Single-residue changes in a minibinder against a putative nitroreductase

The target was the putative nitroreductase TM1586 domain-containing protein from Chloroflexi bacterium HGW-Chloroflexi-3.

Target sequence: MAGQRRIPWEDLFFDGAWGVPLLPEGAGTYAKPLEMVRLGPSASNKQPWRIVRSERSFHFFLLRSKGYRNVMTRLAQIDDMQRLDMGIAMCHFELTARELGLTGKWGIVNHGLDFQDDQIEYSVSWVLTD

Starting binder sequence: MSEKRKEAMKFALRHAIALLLLFPGMDSEHVEKIVEEYLKIFYDEEDVKELMEYSKEVIKKIDEER

Structure prediction before any mutation:
């Protein structure tokens, strides 16, 4: 039976570089905030959030759905919906982190990660402050 | 809908609207339209109306700071 599929950790969360899995046993105190992101809702269940942990920061990226370039208005609306999905992911992450006593700040930072994939859009970073 | 879920969505909307307004060509009217369509995915008409009232205040505040 095909239910709503939940993307596994190794395809959502990365350590140091895109594609290097960050697994629950390696995520430390942030395992639960990351799991709450993974279980979160998204438009059409696209689960577009991807998070790279890089020393003292969690960098949030939107992985855009591959699209039909000649339907630009529709593609733009899909991108807008997925950007709202990122806001919900931020909420789940932050509220869980604060419930656990973990402190940080959201900010746009120079994350230093280099992508050759125009389907990946940087959104924001959670920078640890403790 | 529970008050806890509604408050969580309001918190999320502050982040989501701020991210959306970062992009060129995103004026307040367009953002309102997109947020409303997004909320309709998850909520009934009455809750969407309430959450849109909140969203409009968030948009207005951000616009005044830009």
């Amino acid at each position: 039976m095909a239910g709503q599929r939940r993307i596994p950790w190794e395809d959502l969360f990365f350590d140091g570089a895109w594609g290097v899995p960050l697994l629950p046993e390696g995520a430390g105190t942030y395992a639960k905030p990351l799991e709450m992101v993974r279980l979160g809702p998204s438009a059409s269940n696209k689960q577009p959030w991807r998070i790279v942990r890089s020393e003292r920061s969690f960098h949030f990226f939107l992985l855009r759905s591959k699209g039909y370039r000649n339907v630009m208005t529709r593609l733009a609306q899909i991108d807008d919906m997925q950007r709202l999905d990122m806001g919900i992911a931020m909420c789940h992450f932050e509220l869980t982190a604060r419930e656990l006593g973990l402190t940080g700040k959201w900010g746009i930072v120079n994350h230093g990660l280099d992508f050759q994939d125009d389907q990946i859009e940087y959104s924001v970073s959670w920078v640890l402050t403790d | 809908m529970s008050e806890k879920r509604k408050e969580a969505m309001k918190f999320a909307l502050r982040h989501a609207i701020a991210l959306l307004l970062l992009f060129p060509g995103m004026d307040s009217e367009h953002v309102e339209k997109i947020v409303e369509e997004y909320l309709k995915i998850f909520y009934d008409e009455e809750d969407v109306k309430e959450l849109m009232e909140y969203s409009k205040e968030v948009i207005k505040k951000i616009d005044e700071e830009r």

All structures and binding effects were computed, not measured, and experiments might show otherwise.

1. The binder change p.Ala16Asp was predicted to weaken binding. Ala16, in the first helix, had rested against target Leu84, whereas the aspartate design could not be placed reliably on the target. A larger, charged group probably fitted poorly beside that leucine. The starting binder remained the parent sequence.

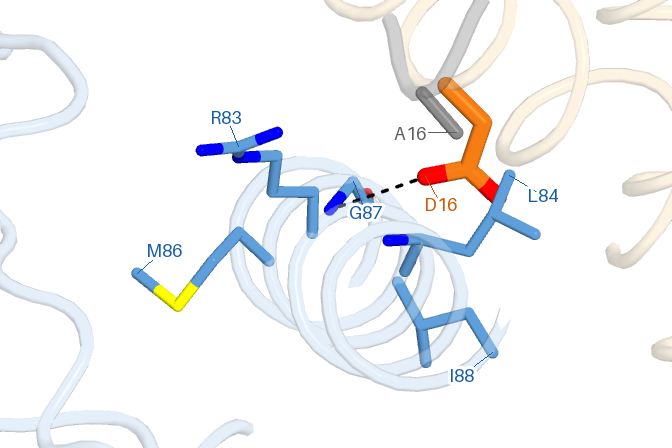
The p.Ala16Asp change near target Arg83, Leu84 and Gly87, with the old side chain in gray, the new one in orange and target residues in blue. The close-ups each come from a single predicted structure, whose polar contacts are dashed; the text counts only contacts that most of the models share.

2. With p.Tyr38Asn, predicted affinity fell sharply. From the binder's second helix, Tyr38 had contacted target Met81, Leu84, Asp85 and Ile88 and hydrogen-bonded to Asp85. The new binding geometry was uncertain, but asparagine was probably too short and polar to replace the ring on this largely nonpolar patch. Tyrosine was retained.

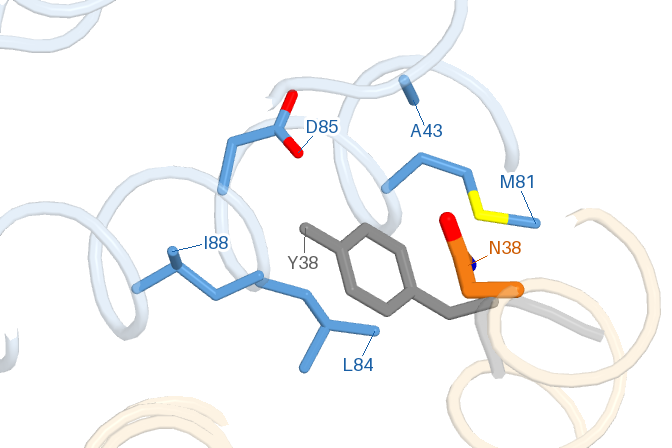
The p.Tyr38Asn design overlaid on the parent's pose, with target Met81, Leu84, Asp85 and Ile88.

3. The p.Leu22Arg design was predicted to bind more tightly and became the parent sequence. Leu22, in the first helix, had made no consistent contact. Arginine reached target Ile108 and hydrogen-bonded to the backbone of Tyr122 and Ser123, suggesting that its length and donor groups suited this strand region. Binder His15 and Leu19 also gained contacts with target Trp106 and Ser123, respectively.

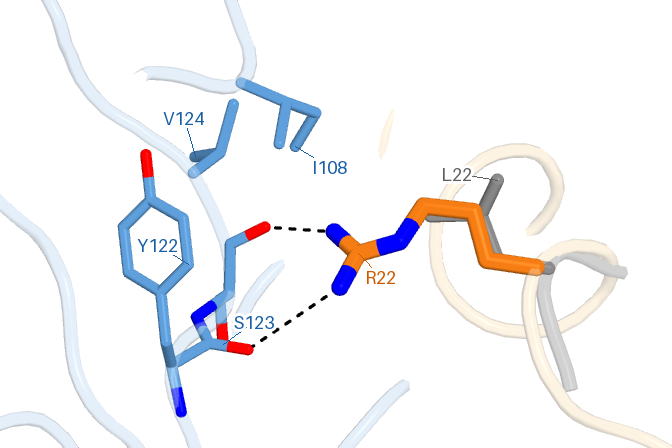
The p.Leu22Arg change with target Ile108, Tyr122 and Ser123.

4. The p.Leu19Ser change was computed to be strongly unfavorable and was discarded. Leu19, in the first helix, had lain against target Met86, Met90 and Ser123. No dependable arrangement emerged with serine, whose small, polar side chain presumably could not cover the two methionines.

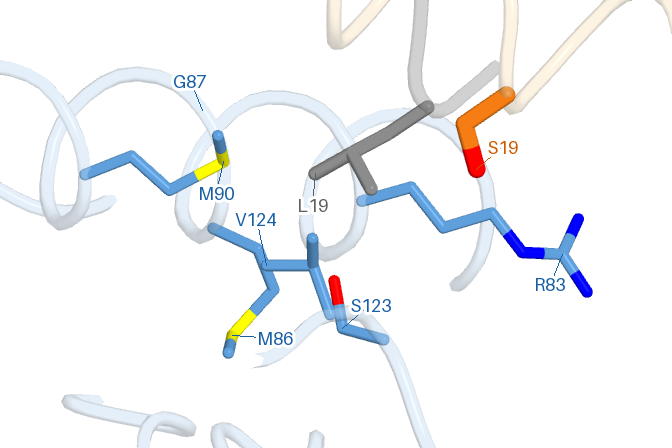
The p.Leu19Ser change with target Met86, Met90 and Ser123.

5. Introducing p.Phe11Leu gave a better predicted binder, which became the parent sequence. Both residues at this first-helix position touched target Cys91, Glu94 and Leu95, while binder Phe42 gained a contact with target Pro41. The smaller leucine may have fitted the target helix more comfortably, although the local contacts did not explain the gain.

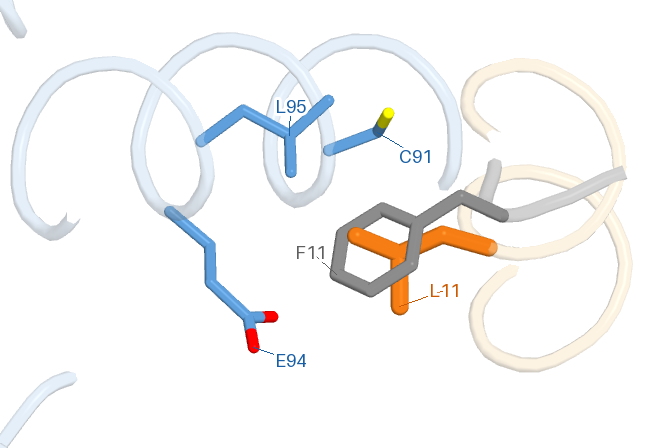
The p.Phe11Leu change with target Cys91, Glu94 and Leu95.

6. With p.Ala16Gly, predicted affinity rose substantially, and the change was carried forward. Alanine had pressed against target Leu84, whereas glycine only grazed Arg83, Leu84 and Gly87. Binder Tyr38 gained a hydrogen bond to the target's Asp85 backbone, and binder Ile41 met target Met81. Binder Met9 and Phe42 lost contact with target Ile88 and Pro41, respectively. Removing the methyl group may have let the helices settle closer to the target, outweighing glycine's usual cost to helix stability.

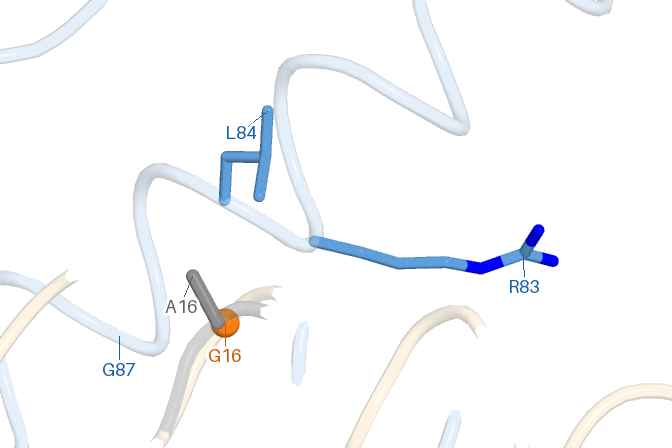
The p.Ala16Gly change with target Arg83, Leu84 and Gly87.

7. The p.Gly16Asp design was predicted to bind much more weakly, so glycine stayed. Unlike glycine, aspartate made close contact with target Leu84 and Gly87, including a hydrogen bond to the Gly87 backbone. Binder Met9 regained its contact, but binder Tyr38 lost its backbone hydrogen bond, and Val35 and Ile41 parted from target Leu84 and Met81. The added bulk and charge probably disturbed the seating of the second helix.

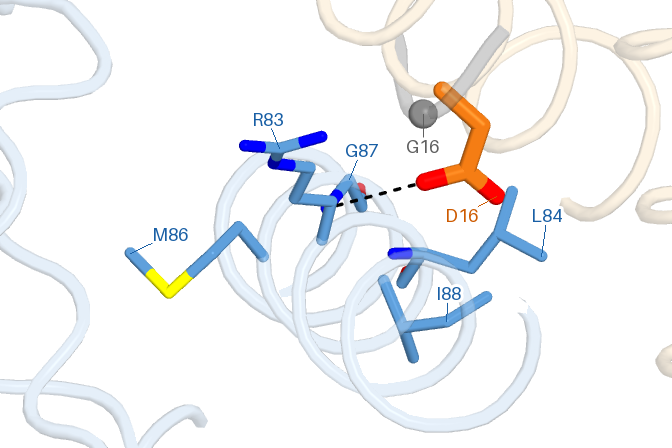
The p.Gly16Asp change with target Leu84 and Gly87.

8. The p.Ala12Glu change produced a poorer predicted binder and was dropped. Like alanine, glutamate at this first-helix position contacted target Ile88 and Cys91, and binder Arg22 recovered a hydrogen bond to the target's Tyr122 backbone. Fitting a larger, charged group against a nonpolar surface probably cost more than that bond returned.

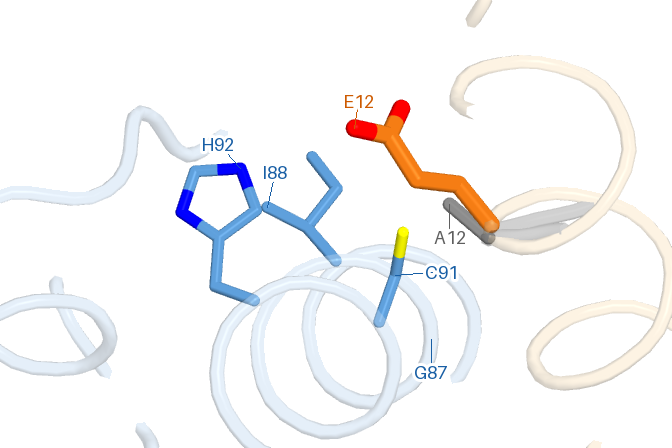
The p.Ala12Glu change with target Ile88 and Cys91.

9. After p.Ile41Leu, predicted affinity was essentially unchanged, and the parent sequence was kept. This second-helix side chain switched from target Met81 to Ala43, apparently trading one nonpolar contact for a comparable one.

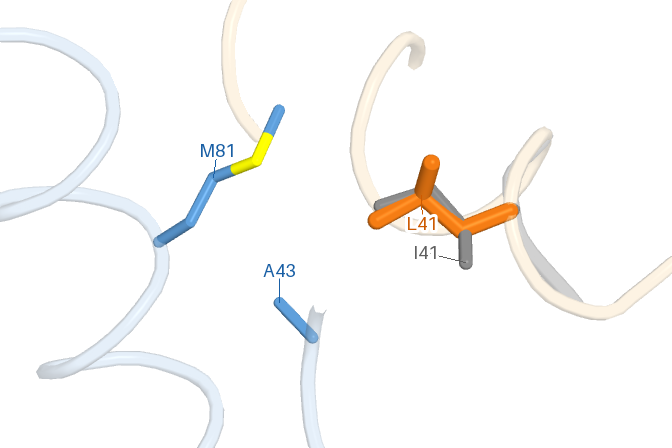
The p.Ile41Leu change with target Ala43 and Met81.

10. The p.Glu37Asp change was computed to be roughly neutral and was not adopted. Glu37, in the second helix, had only brushed target Gln77 and Met81. Aspartate formed a hydrogen bond to Gln77, but competition from water may have left that bond with little net value.

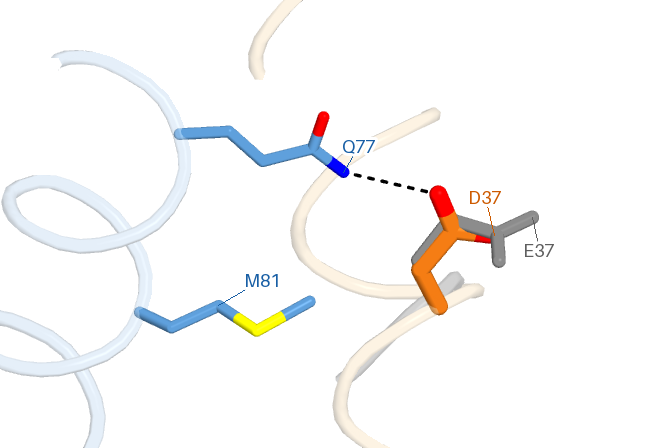
The p.Glu37Asp change with target Gln77 and Met81.

11. The p.Glu37Asn design was predicted to bind about as well as the parent sequence, which was retained. Asparagine skimmed target Gln77 and Met81 just as glutamate had, suggesting that the negative charge mattered little here.

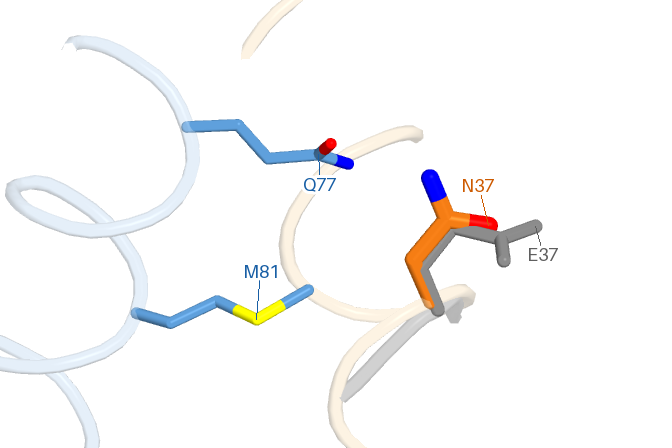
The p.Glu37Asn change with target Gln77 and Met81.

12. With p.Ala12Leu, the design was predicted to bind far worse and was set aside. Leucine kept alanine's target partners, Ile88 and Cys91. Since both a charged and a nonpolar replacement had now been unfavorable, limited space was the likeliest explanation.

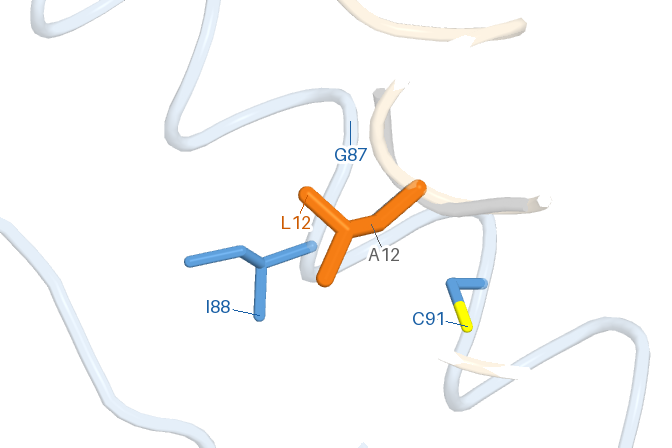
The p.Ala12Leu change with target Gly87, Ile88 and Cys91.

13. Predicted affinity held steady with p.Ile41Met, and isoleucine was kept. Methionine exchanged target Met81 for Ala43, as leucine had, while binder His15 lost contact with target Trp106. The position appeared to accept nonpolar side chains of several shapes.

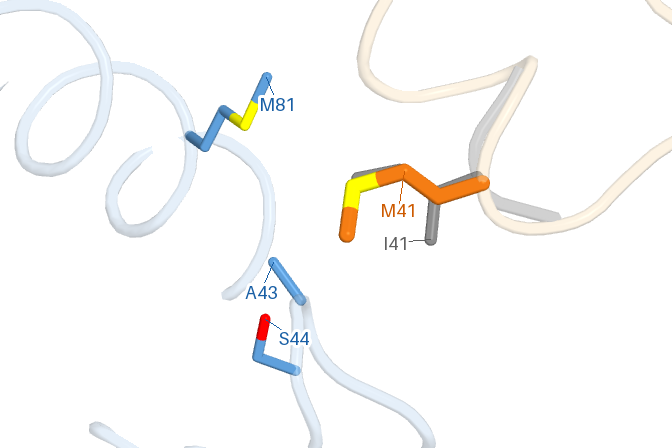
The p.Ile41Met change with target Ala43, Ser44 and Met81.

14. The p.Glu37Thr change gave a comparable predicted binder and was not carried forward. Threonine made fuller contact with target Met81 than glutamate had, but binder Ile41 lost that same partner, and binder Phe23 lost target Glu121. The gain and losses may have canceled.

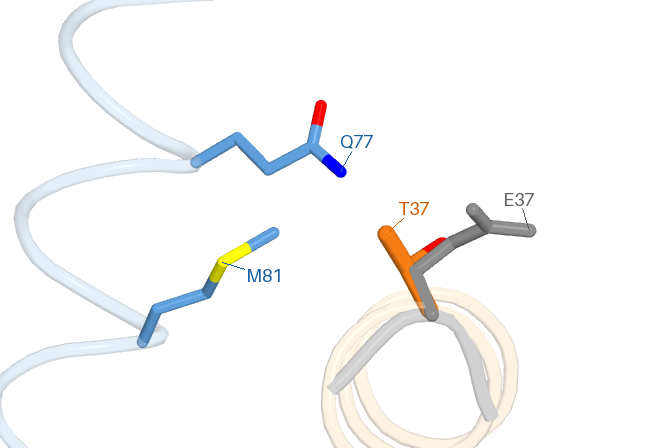
The p.Glu37Thr change with target Gln77 and Met81.

15. Introducing p.Ile17Trp lowered predicted affinity greatly, and the parent sequence stood. Both side chains at this first-helix position made only marginal contact with target Leu84, so the contacts did not account for the loss. The bulky indole may have disrupted the binder's own packing.

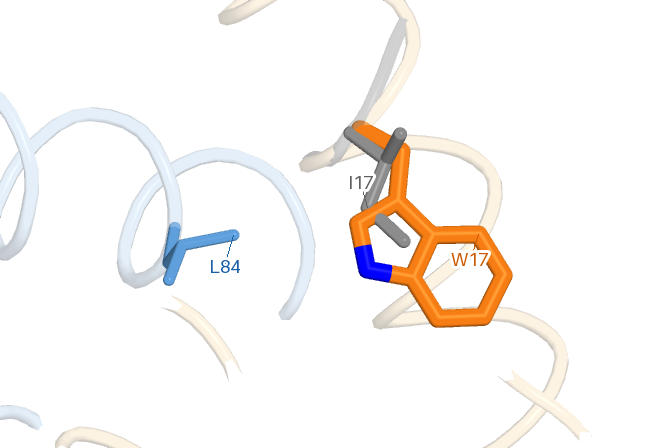
The p.Ile17Trp change with target Leu84.

16. The p.Leu20Met change left predicted binding about level and was not kept. From the first helix, methionine covered target Asp80, Arg83 and Leu84, as leucine had. Binder Met9, Arg22 and Ile34 gained interactions while Tyr38 and Ile41 lost some, consistent with a rearrangement of little net effect.

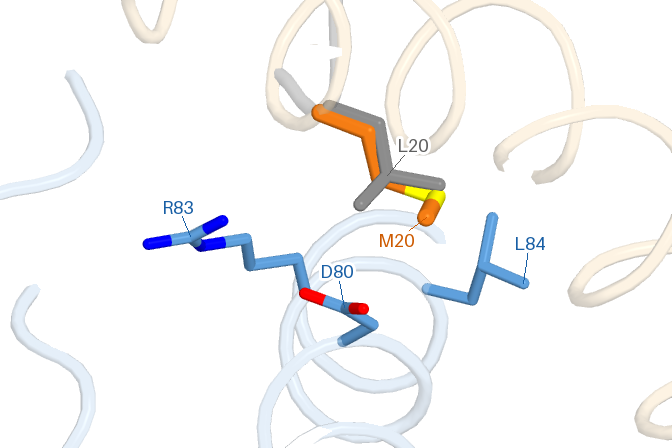
The p.Leu20Met change with target Asp80, Arg83 and Leu84.

17. The p.Leu19Ser change, now made in the parent sequence carrying Leu11 and Gly16, was computed to be unfavorable and was again discarded. Leucine had contacted target Met86, Met90 and Ser123, whereas serine scarcely reached Arg83 and Ser123. This supported the inference that the methionines needed a nonpolar partner.

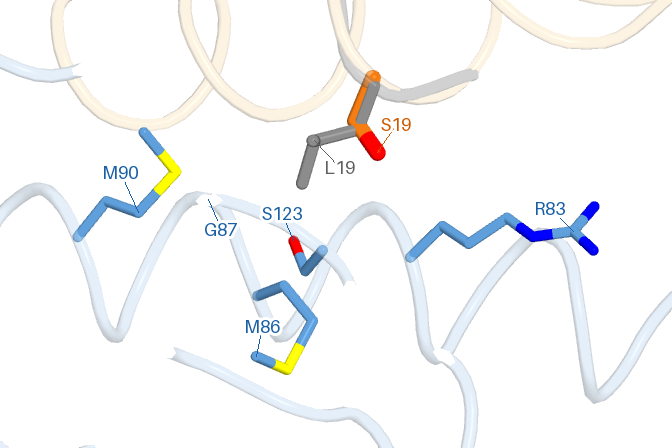
The p.Leu19Ser change with target Arg83, Met86, Met90 and Ser123.

18. With p.Met26Ser, predicted affinity was much the same, and the parent sequence was retained. Met26, in the binder's loop, had lightly touched target Asp80 and Arg83, and serine made no lasting contact. Those glancing interactions apparently contributed little.

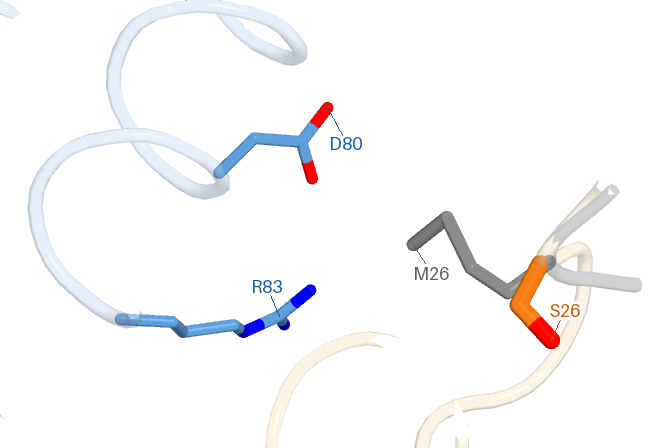
The p.Met26Ser change with target Asp80 and Arg83.

The best design was design 6, combining p.Phe11Leu, p.Ala16Gly and p.Leu22Arg. It was predicted to bind far better than the starting binder, and its interface was modeled with confidence.

Final binder sequence: MSEKRKEAMKLALRHGIALLLRFPGMDSEHVEKIVEEYLKIFYDEEDVKELMEYSKEVIKKIDEER

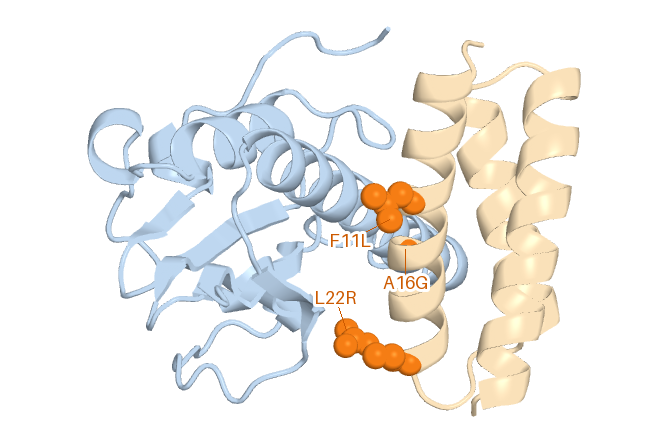
The final complex, with the target in pale blue, the binder in pale orange and side chains differing from the start as orange spheres.

Overall, the predictions favored a largely nonpolar binder face against the target's helical surface from Asp80 to Leu95. Binder Leu19 covered target Met86 and Met90, while binder Tyr38 combined broad packing with hydrogen bonds to target Asp85. Small polar replacements at either position were unfavorable. Binder His15 and His30 hydrogen-bonded to target Glu94 and Asp80, respectively, although neither was varied.

Elsewhere on the binder, the predictions favored glycine at position 16, alanine at 12, leucine over phenylalanine at 11, and an arginine at 22 able to reach the target's strand backbone. They disfavored larger or acidic side chains at 12 and 16, even when these added hydrogen bonds, and tryptophan at 17. Similar nonpolar residues at 20 and 41, serine at 26 and several polar residues at 37 were tolerated without predicted benefit.